A binder for this site on a HicB family protein from Mycobacteriaceae faces a mixed chemical problem. Flexible-looking loops rich in aspartate and glutamate lie beside a helix bearing leucine and alanine, so charged groups, exposed backbone and nonpolar surface all have to be accommodated. All structures and binding effects described here were computed, and none was measured.

The target sequence was: MVVGALADHRAMTDTEPQWTYRAQWSPEYREYFGLCLEFPTLCARAFTAHEAVERAQRLVEQEVADRLAADMDLPQPLTDRRYSGSFMVRTSPILHAKLMVEAAEQRVSLNQWVVQKLAARPMVSFDDY

The starting binder, a nanobody, was: QVKLEESGGGSVQAGGSLRLSCAASGHTLGINWTGWFRQVPGKEREGVARIGSRSGSTWYADSVRDRFTISQDNAKNTVYLQMNSLKLEDTAIYYCTLGRRESDGSGRYKAVWGQGTQVTVSS

Computed backbone of the complex, before any changes:
Amino acid sequence: MVVGALADHRAMTDTEPQWTYRAQWSPEYREYFGLCLEFPTLCARAFTAHEAVERAQRLVEQEVADRLAADMDLPQPLTDRRYSGSFMVRTSPILHAKLMVEAAEQRVSLNQWVVQKLAARPMVSFDDY
Amino acid sequence: QVKLEESGGGSVQAGGSLRLSCAASGHTLGINWTGWFRQVPGKEREGVARIGSRSGSTWYADSVRDRFTISQDNAKNTVYLQMNSLKLEDTAIYYCTLGRRESDGSGRYKAVWGQGTQVTVSS
Repeated sequence: MVVGALADHRAMTDTEPQWTYRAQWSPEYREYFGLCLEFPTLCARAFTAHEAVERAQRLVEQEVADRLAADMDLPQPLTDRRYSGSFMVRTSPILHAKLMVEAAEQRVSLNQWVVQKLAARPMVSFDDY
Repeated sequence: QVKLEESGGGSVQAGGSLRLSCAASGHTLGINWTGWFRQVPGKEREGVARIGSRSGSTWYADSVRDRFTISQDNAKNTVYLQMNSLKLEDTAIYYCTLGRRESDGSGRYKAVWGQGTQVTVSS
């Protein structure tokens, strides 16, 4: 499987772009919006989530065809980007101090403690019940 | 450097069929998709059909859906467009294209274009 793991990395870069679609209910319009994260200016509307996404997909595939016909670039899919796993967090001095104390109590590094906090399931979802 | 050779164009009566072929040669590693575009002189190019090189997933323009079929033979580096039930509106120059992801880390996709082949549908 070691060889397979290396091939899997390269194979992911050899596929056609795969876009990320969402359906989102709009209380204001009382319809679903069909969205594509890589094409944020494109939006479709329909009374069902299924149809909203289908309409969004048709809009996106047409936009892709139009860009290719005009020799324009396509965005890189969000799921096909390389992420280092390293990023800077800027926070309040109070929260920073709290995290330092907590990490010391647990006898772990600040980074390890923060990673454990980020990996934990969120305490509450948006639907708070 | 990749080179595309199109074939199979020509004249046909409405309702007839044609099969276009596009053979790729040269540096063919890393091809992510292949496809067909068409252009009526004086109008913008439009997409016709596209196929993912590894997945085999297909896309078709609404105007040709259910009449045209794109397929590929990866062993021959060749893509085909079977065009059935041809209409007068299908008269155009058909271009083969292929695309690959840039290896320079940009994440951009580049297309290479064939010279085009004329398809003429008459009544």

Residues are numbered sequentially along each chain, not by an antibody scheme, and all substitutions are in the binder.

## Design 1: R101L

R101L, in CDR3, was predicted to bind worse than the starting design. The arginine had formed a salt bridge with target D80, and with leucine the complex could not be modelled reliably. A hydrocarbon side chain cannot pair with a carboxylate, which probably explained the loss.

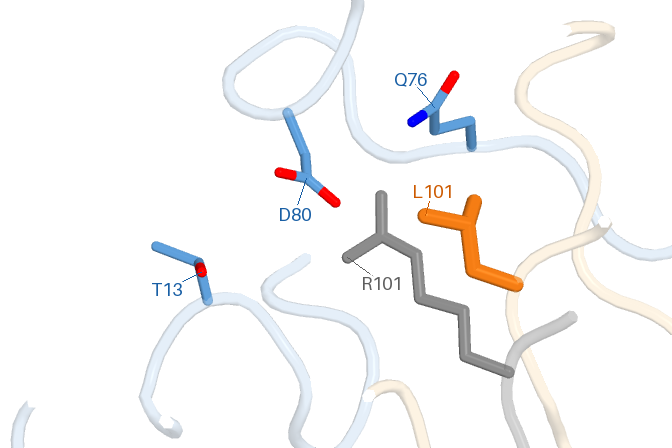
R101L near target T13, Q76 and D80, with the old side chain in gray, the new one in orange and target residues in blue. Only one of the repeated predictions is pictured each time, with dashes for its possible hydrogen bonds; the text counts only contacts that most of the models share.

## Design 2: N32D

With N32D in CDR1, computed binding went down. The asparagine had lain against target D14 and T15 and hydrogen-bonded to the backbone of T13, D14 and T15. Aspartate gave no dependable pose. Although similar in shape, it lacks the amide's hydrogen-bond donor and may have been repelled by the acidic loop.

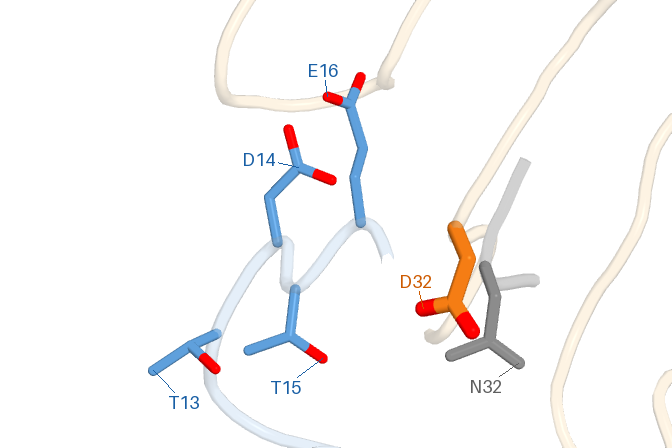
N32D beside target T13, D14, T15 and E16.

## Design 3: R54M

The CDR2 substitution R54M was predicted to be deleterious. Arginine had both rested against target D14 and formed a salt bridge with it, whereas the methionine variant could not be placed with confidence. A long, flexible side chain without the charge was apparently insufficient.

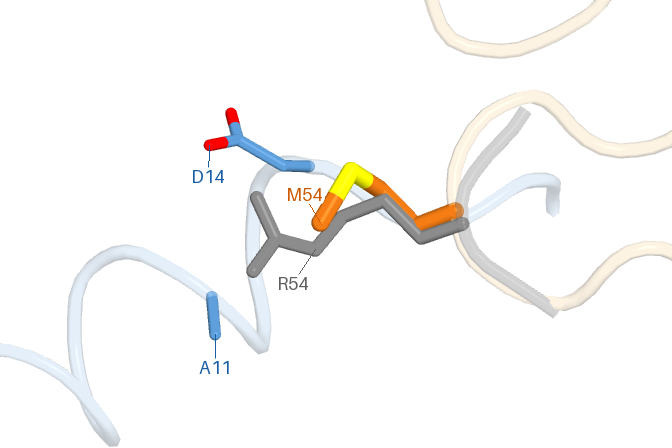
R54M, laid onto the earlier design's pose, with target A11 and D14.

## Design 4: R54D

Predicted binding was reduced by R54D. The binding mode again became uncertain. Charge reversal would be expected to turn the attraction to target D14 into repulsion.

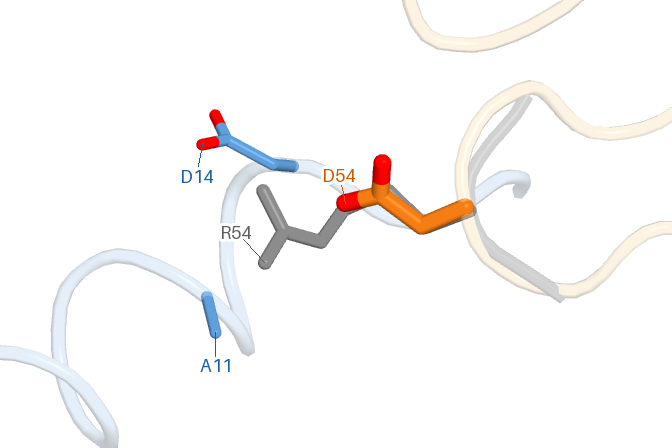
R54D, superimposed on the earlier pose, near target A11 and D14.

## Design 5: R54K

R54K left predicted binding essentially unchanged. Lysine lay against target D14 and T15, though without the salt bridge. Binder Y109 gained contact with target P77 and a hydrogen bond to D80, while binder N32 lost its bond to the D14 backbone. Taken with methionine and aspartate, this suggested that positive charge mattered more than one particular ion pair. Arginine was retained.

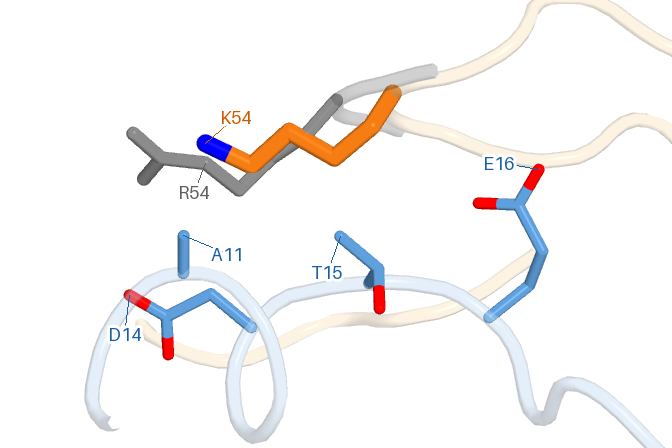
R54K among target A11, D14, T15 and E16.

## Design 6: Y109W

The design carrying Y109W in CDR3 was predicted to bind worse. Tyrosine had packed against target P17, a common pairing of aromatic ring and proline. No reliable complex emerged with tryptophan, so the cause was unclear, though the larger ring may have fitted poorly.

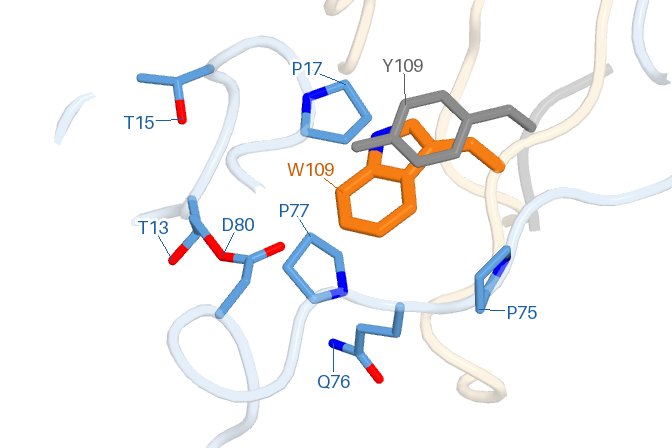
Y109W with surrounding target residues, including P17, P75, P77 and D80.

## Design 7: R101G

Computed binding went down with R101G. Glycine removed the side chain that had paired with target D80, and the pose was poorly defined. Since both leucine and glycine were unfavorable, the missing charge was a likelier explanation than crowding.

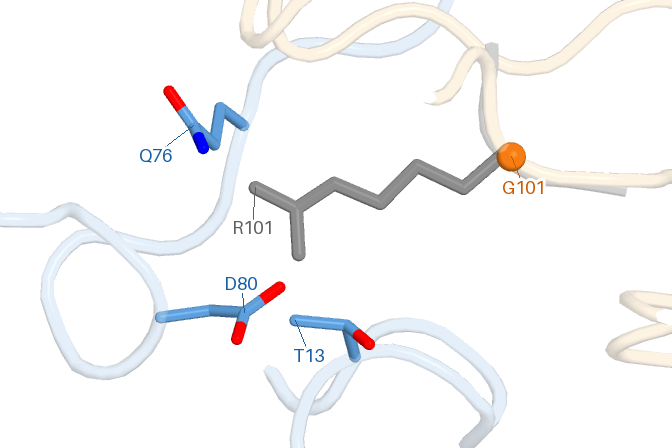
R101G, overlaid on the earlier pose, with target T13, Q76 and D80.

## Design 8: N32S/S53A

Predicted binding was improved by N32S/S53A, in CDR1 and CDR2. Of asparagine's contacts, S32 kept only the hydrogen bond to the target T15 backbone, and A53, like the serine before it, only grazed target E16. Binder W113 lost a hydrogen bond to target D71, and binder E102 came close to the like-charged target D73. These contacts did not explain the gain, and neither substitution could be credited alone. Both were carried forward in the best design so far.

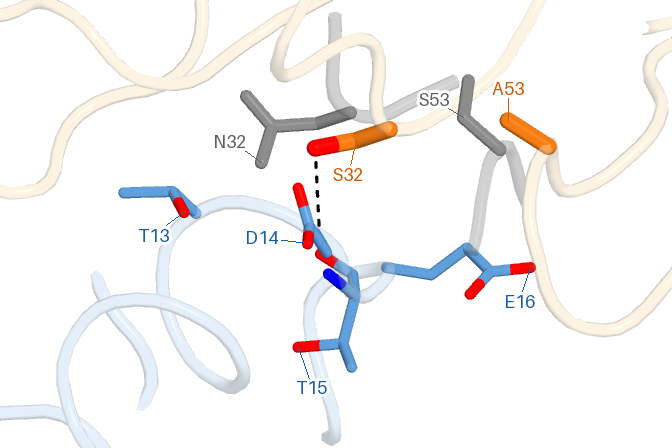
N32S/S53A alongside target T13, D14, T15 and E16.

## Design 9: S55N/R101V

S55N/R101V was predicted to bind far worse than the best design so far. In CDR2, S55 had hydrogen-bonded to target E16, while R101 had paired with target D80. The variant had no trustworthy pose. Losing the arginine plausibly contributed, as before, but the two effects could not be separated.

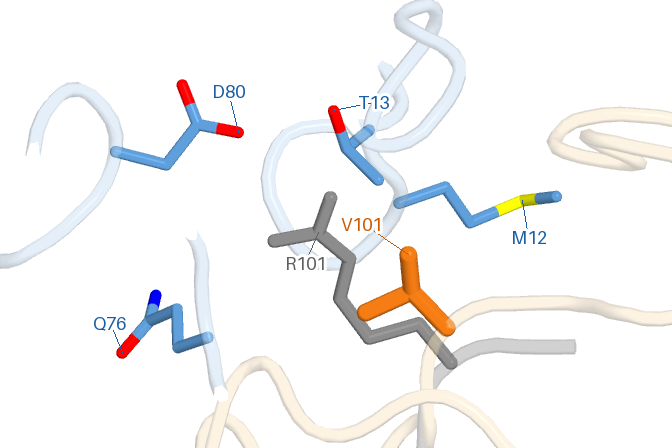
R101V, one of the pair, near target M12, T13, Q76 and D80.

## Design 10: I31V

I31V, in CDR1, was predicted to be neutral. Isoleucine had only brushed target D14, and valine made no consistent contact. The pose shifted, but the lost methyl group seemed to matter little. Isoleucine stayed.

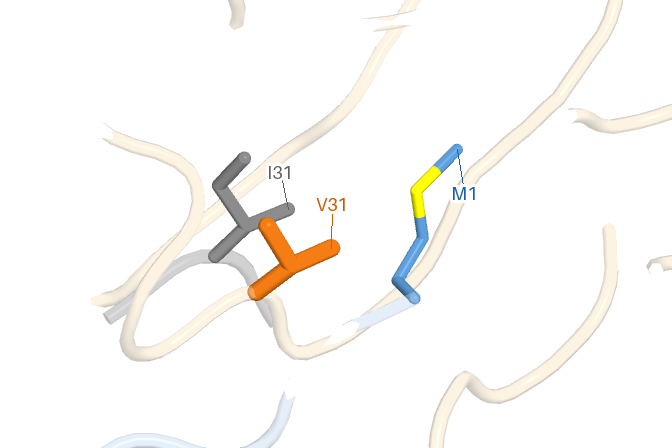
I31V with target M1.

## Design 11: S55K

With S55K, computed binding stayed about level. The hydrogen bond to target E16 gave way to glancing contact with E16 and Q18, and binder R50 and R54 lost their salt bridges to target E61 and D14. The added charge found no firm partner, and the contacts did not show why the losses were tolerated. Serine was kept.

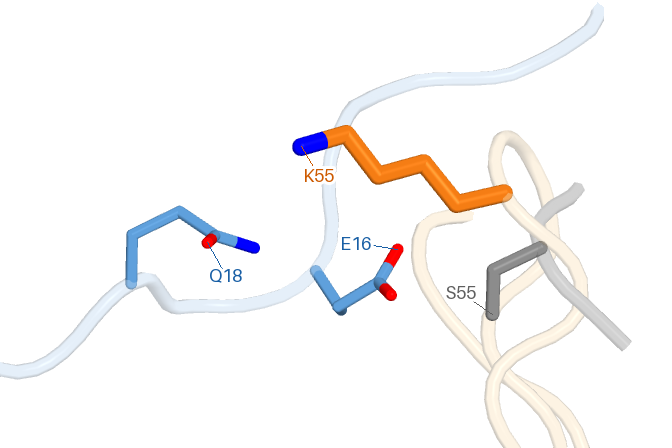
S55K near target E16 and Q18.

## Design 12: W33F

The CDR1 substitution W33F was predicted to be beneficial. Phenylalanine occupied the same nonpolar patch as tryptophan, formed by target P17, L68 and L74. The gains lay nearby: binder G30 and I31 formed backbone-to-backbone hydrogen bonds with target M12 and D14, respectively, and binder A53 met target T13. The smaller ring may have let CDR1 settle closer to the target loop. W33F joined the best design so far.

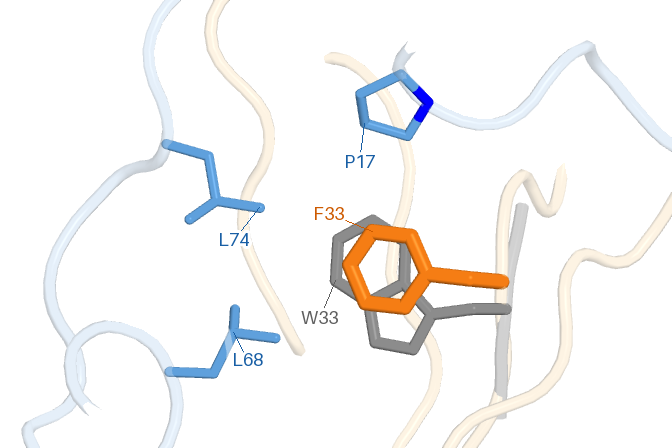
W33F against target P17, L68 and L74.

## Design 13: S32Q

Predicted binding was sharply reduced by S32Q. Glutamine lay against target D14 and T15 and hydrogen-bonded to the backbone of T13 instead of T15. However, binder L29 and G30 lost their contacts with target M12, and binder F33 lost target L74. Binder R54 and R65 also approached the like-charged target R10 and R58. Longer than serine or asparagine, glutamine probably displaced its neighbors.

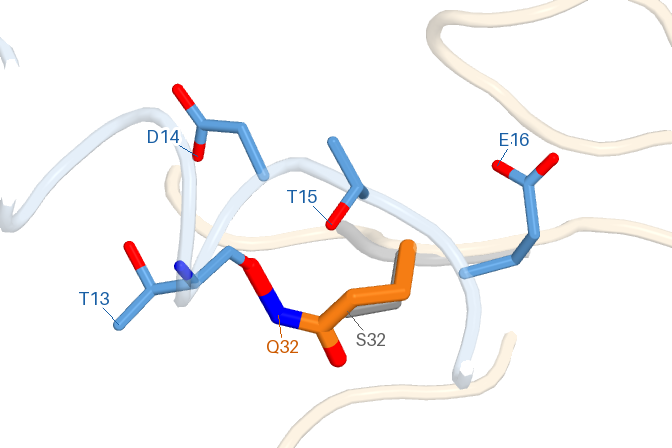
S32Q next to target T13, D14, T15 and E16.

## Design 14: W59H

W59H, in CDR2, was predicted to bind worse. Tryptophan had covered E61, Q62 and A65 on the target helix, whereas histidine reached only E61. Binder R50 also lost contact with target V64. The smaller, more polar ring presumably buried too little helix, and a salt bridge gained between binder R108 and target D73 did not compensate.

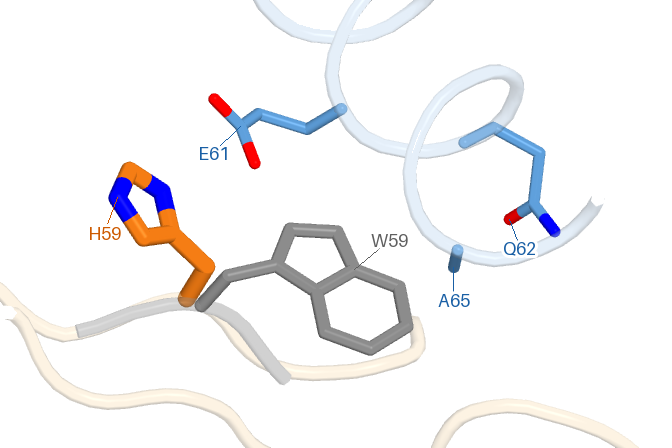
W59H facing target E61, Q62 and A65.

## Design 15: G30L

Computed binding went down when G30L was introduced into CDR1. The glycine backbone had hydrogen-bonded to that of target A11 and M12, but leucine merely skimmed T15. Binder L29, I31 and F33 lost contacts with target M12, D14 and P17, respectively, although binder A53, R101 and R108 gained polar ones. Close backbone pairing may have depended on glycine's small size or flexibility.

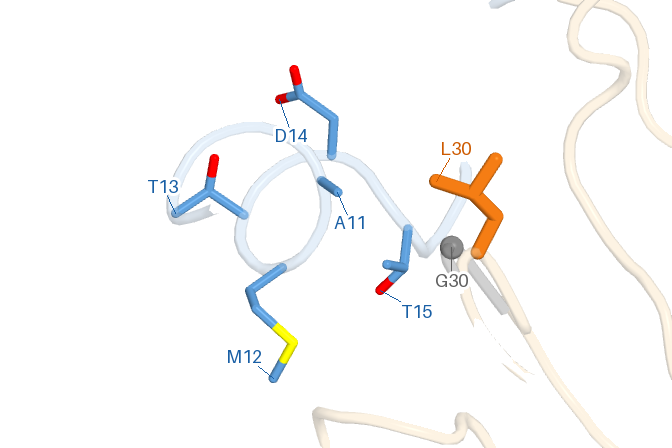
G30L along the target segment from A11 to T15.

## Design 16: E102K

The CDR3 charge reversal E102K was predicted to bind better. Glutamate had sat near the like-charged target D73, whereas lysine packed against it and formed a salt bridge. Binder R108 also paired with D73, and binder K110 and R50 gained hydrogen bonds to the backbone of target D71 and E61, respectively. Replacing repulsion with attraction probably helped CDR3 engage this acidic loop. E102K was carried forward.

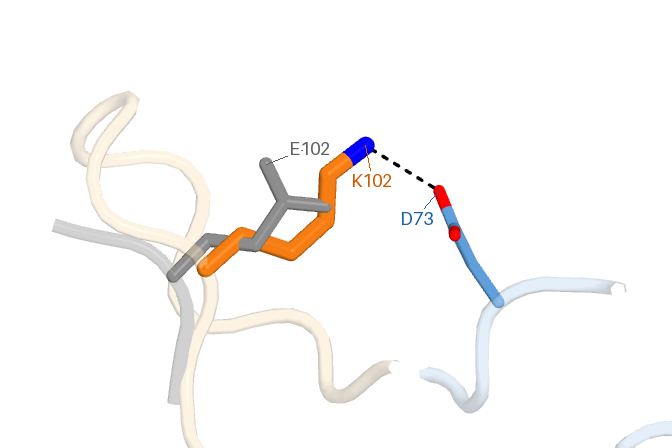
E102K beside target D73.

## Design 17: W59G

W59G was predicted to be strongly deleterious. Tryptophan had rested on target E61 and A65, and without it no convincing complex was obtained. Together with histidine, this suggested that the helix needed a broad side chain here.

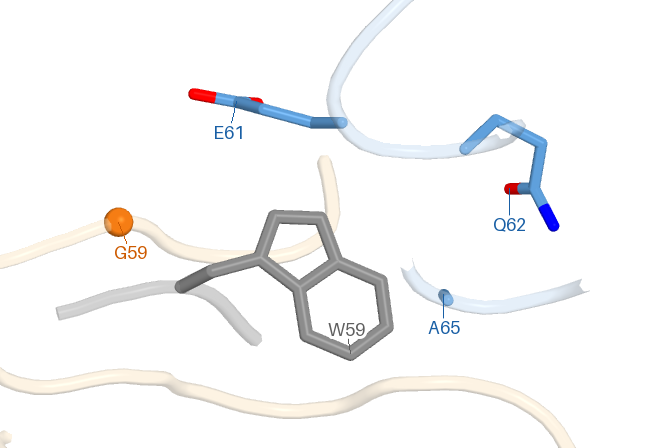
W59G opposite target E61, Q62 and A65.

## Design 18: R54G/G107L

With R54G/G107L, predicted binding was greatly reduced. Arginine had contacted target D14 and hydrogen-bonded to the T13 backbone, while G54 instead bonded through its backbone to target E16, as did binder S55. In CDR3, L107 packed against target Q76, which glycine had hardly reached. Binder R101 lost a salt bridge to target D14, and binder A53 and Y109 lost target T13 and P77. Removing the charge at position 54 fitted the earlier losses, but G107L could also have contributed.

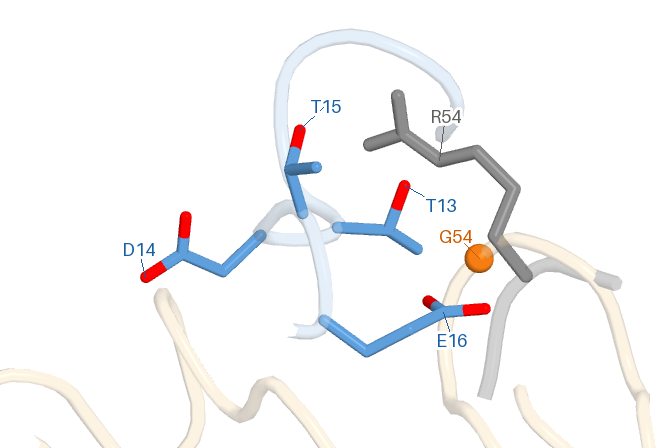
R54G, one of the pair, with target T13, D14, T15 and E16.

## What the target wants from a binder

The best design overall was design 16, combining N32S, W33F, S53A and E102K. It was predicted to bind far better than the starting design, with moderate confidence in the modelled interface.

Its sequence was: QVKLEESGGGSVQAGGSLRLSCAASGHTLGISFTGWFRQVPGKEREGVARIGARSGSTWYADSVRDRFTISQDNAKNTVYLQMNSLKLEDTAIYYCTLGRRKSDGSGRYKAVWGQGTQVTVSS

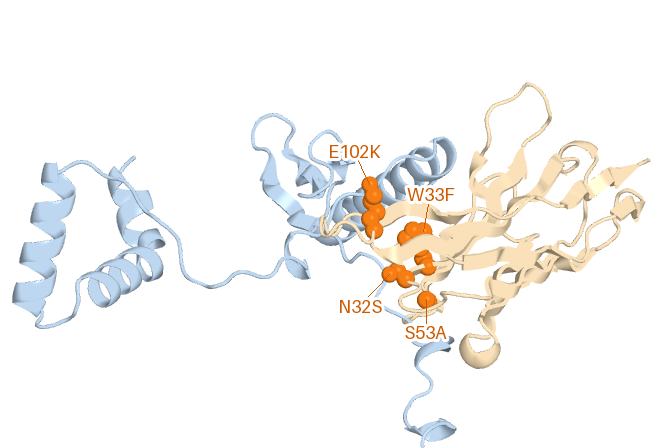
The final complex, with the target in pale blue, the binder in pale orange and side chains differing from the start as orange spheres.

The predictions favored positive charge facing the target's aspartates: arginine or lysine at binder position 54 near D14, arginine at 101 for D14 and D80, and lysine at 102 for D73. Binder R108 and K110, never varied, added salt bridges to the same acidic loop around D71 and D73.

Along target M12 to T15, the predictions favored close backbone pairing by CDR1, with glycine at binder position 30 and a small polar residue at 32, where serine arrived together with A53. Aromatic size had to suit each patch: phenylalanine at 33 for target P17, L68 and L74, tyrosine at 109 for target P17 and P77, and tryptophan at 59 for the helix at E61 and A65. Framework F37 and W113, also untested, covered target L68 and A69. The conservative I31V and the charged S55K were tolerated without predicted gain.

The predictions disfavored acidic side chains facing the acidic loops, loss of the positive charge at 54 or 101, bulk at 30, 32 or 109, and a smaller side chain at 59.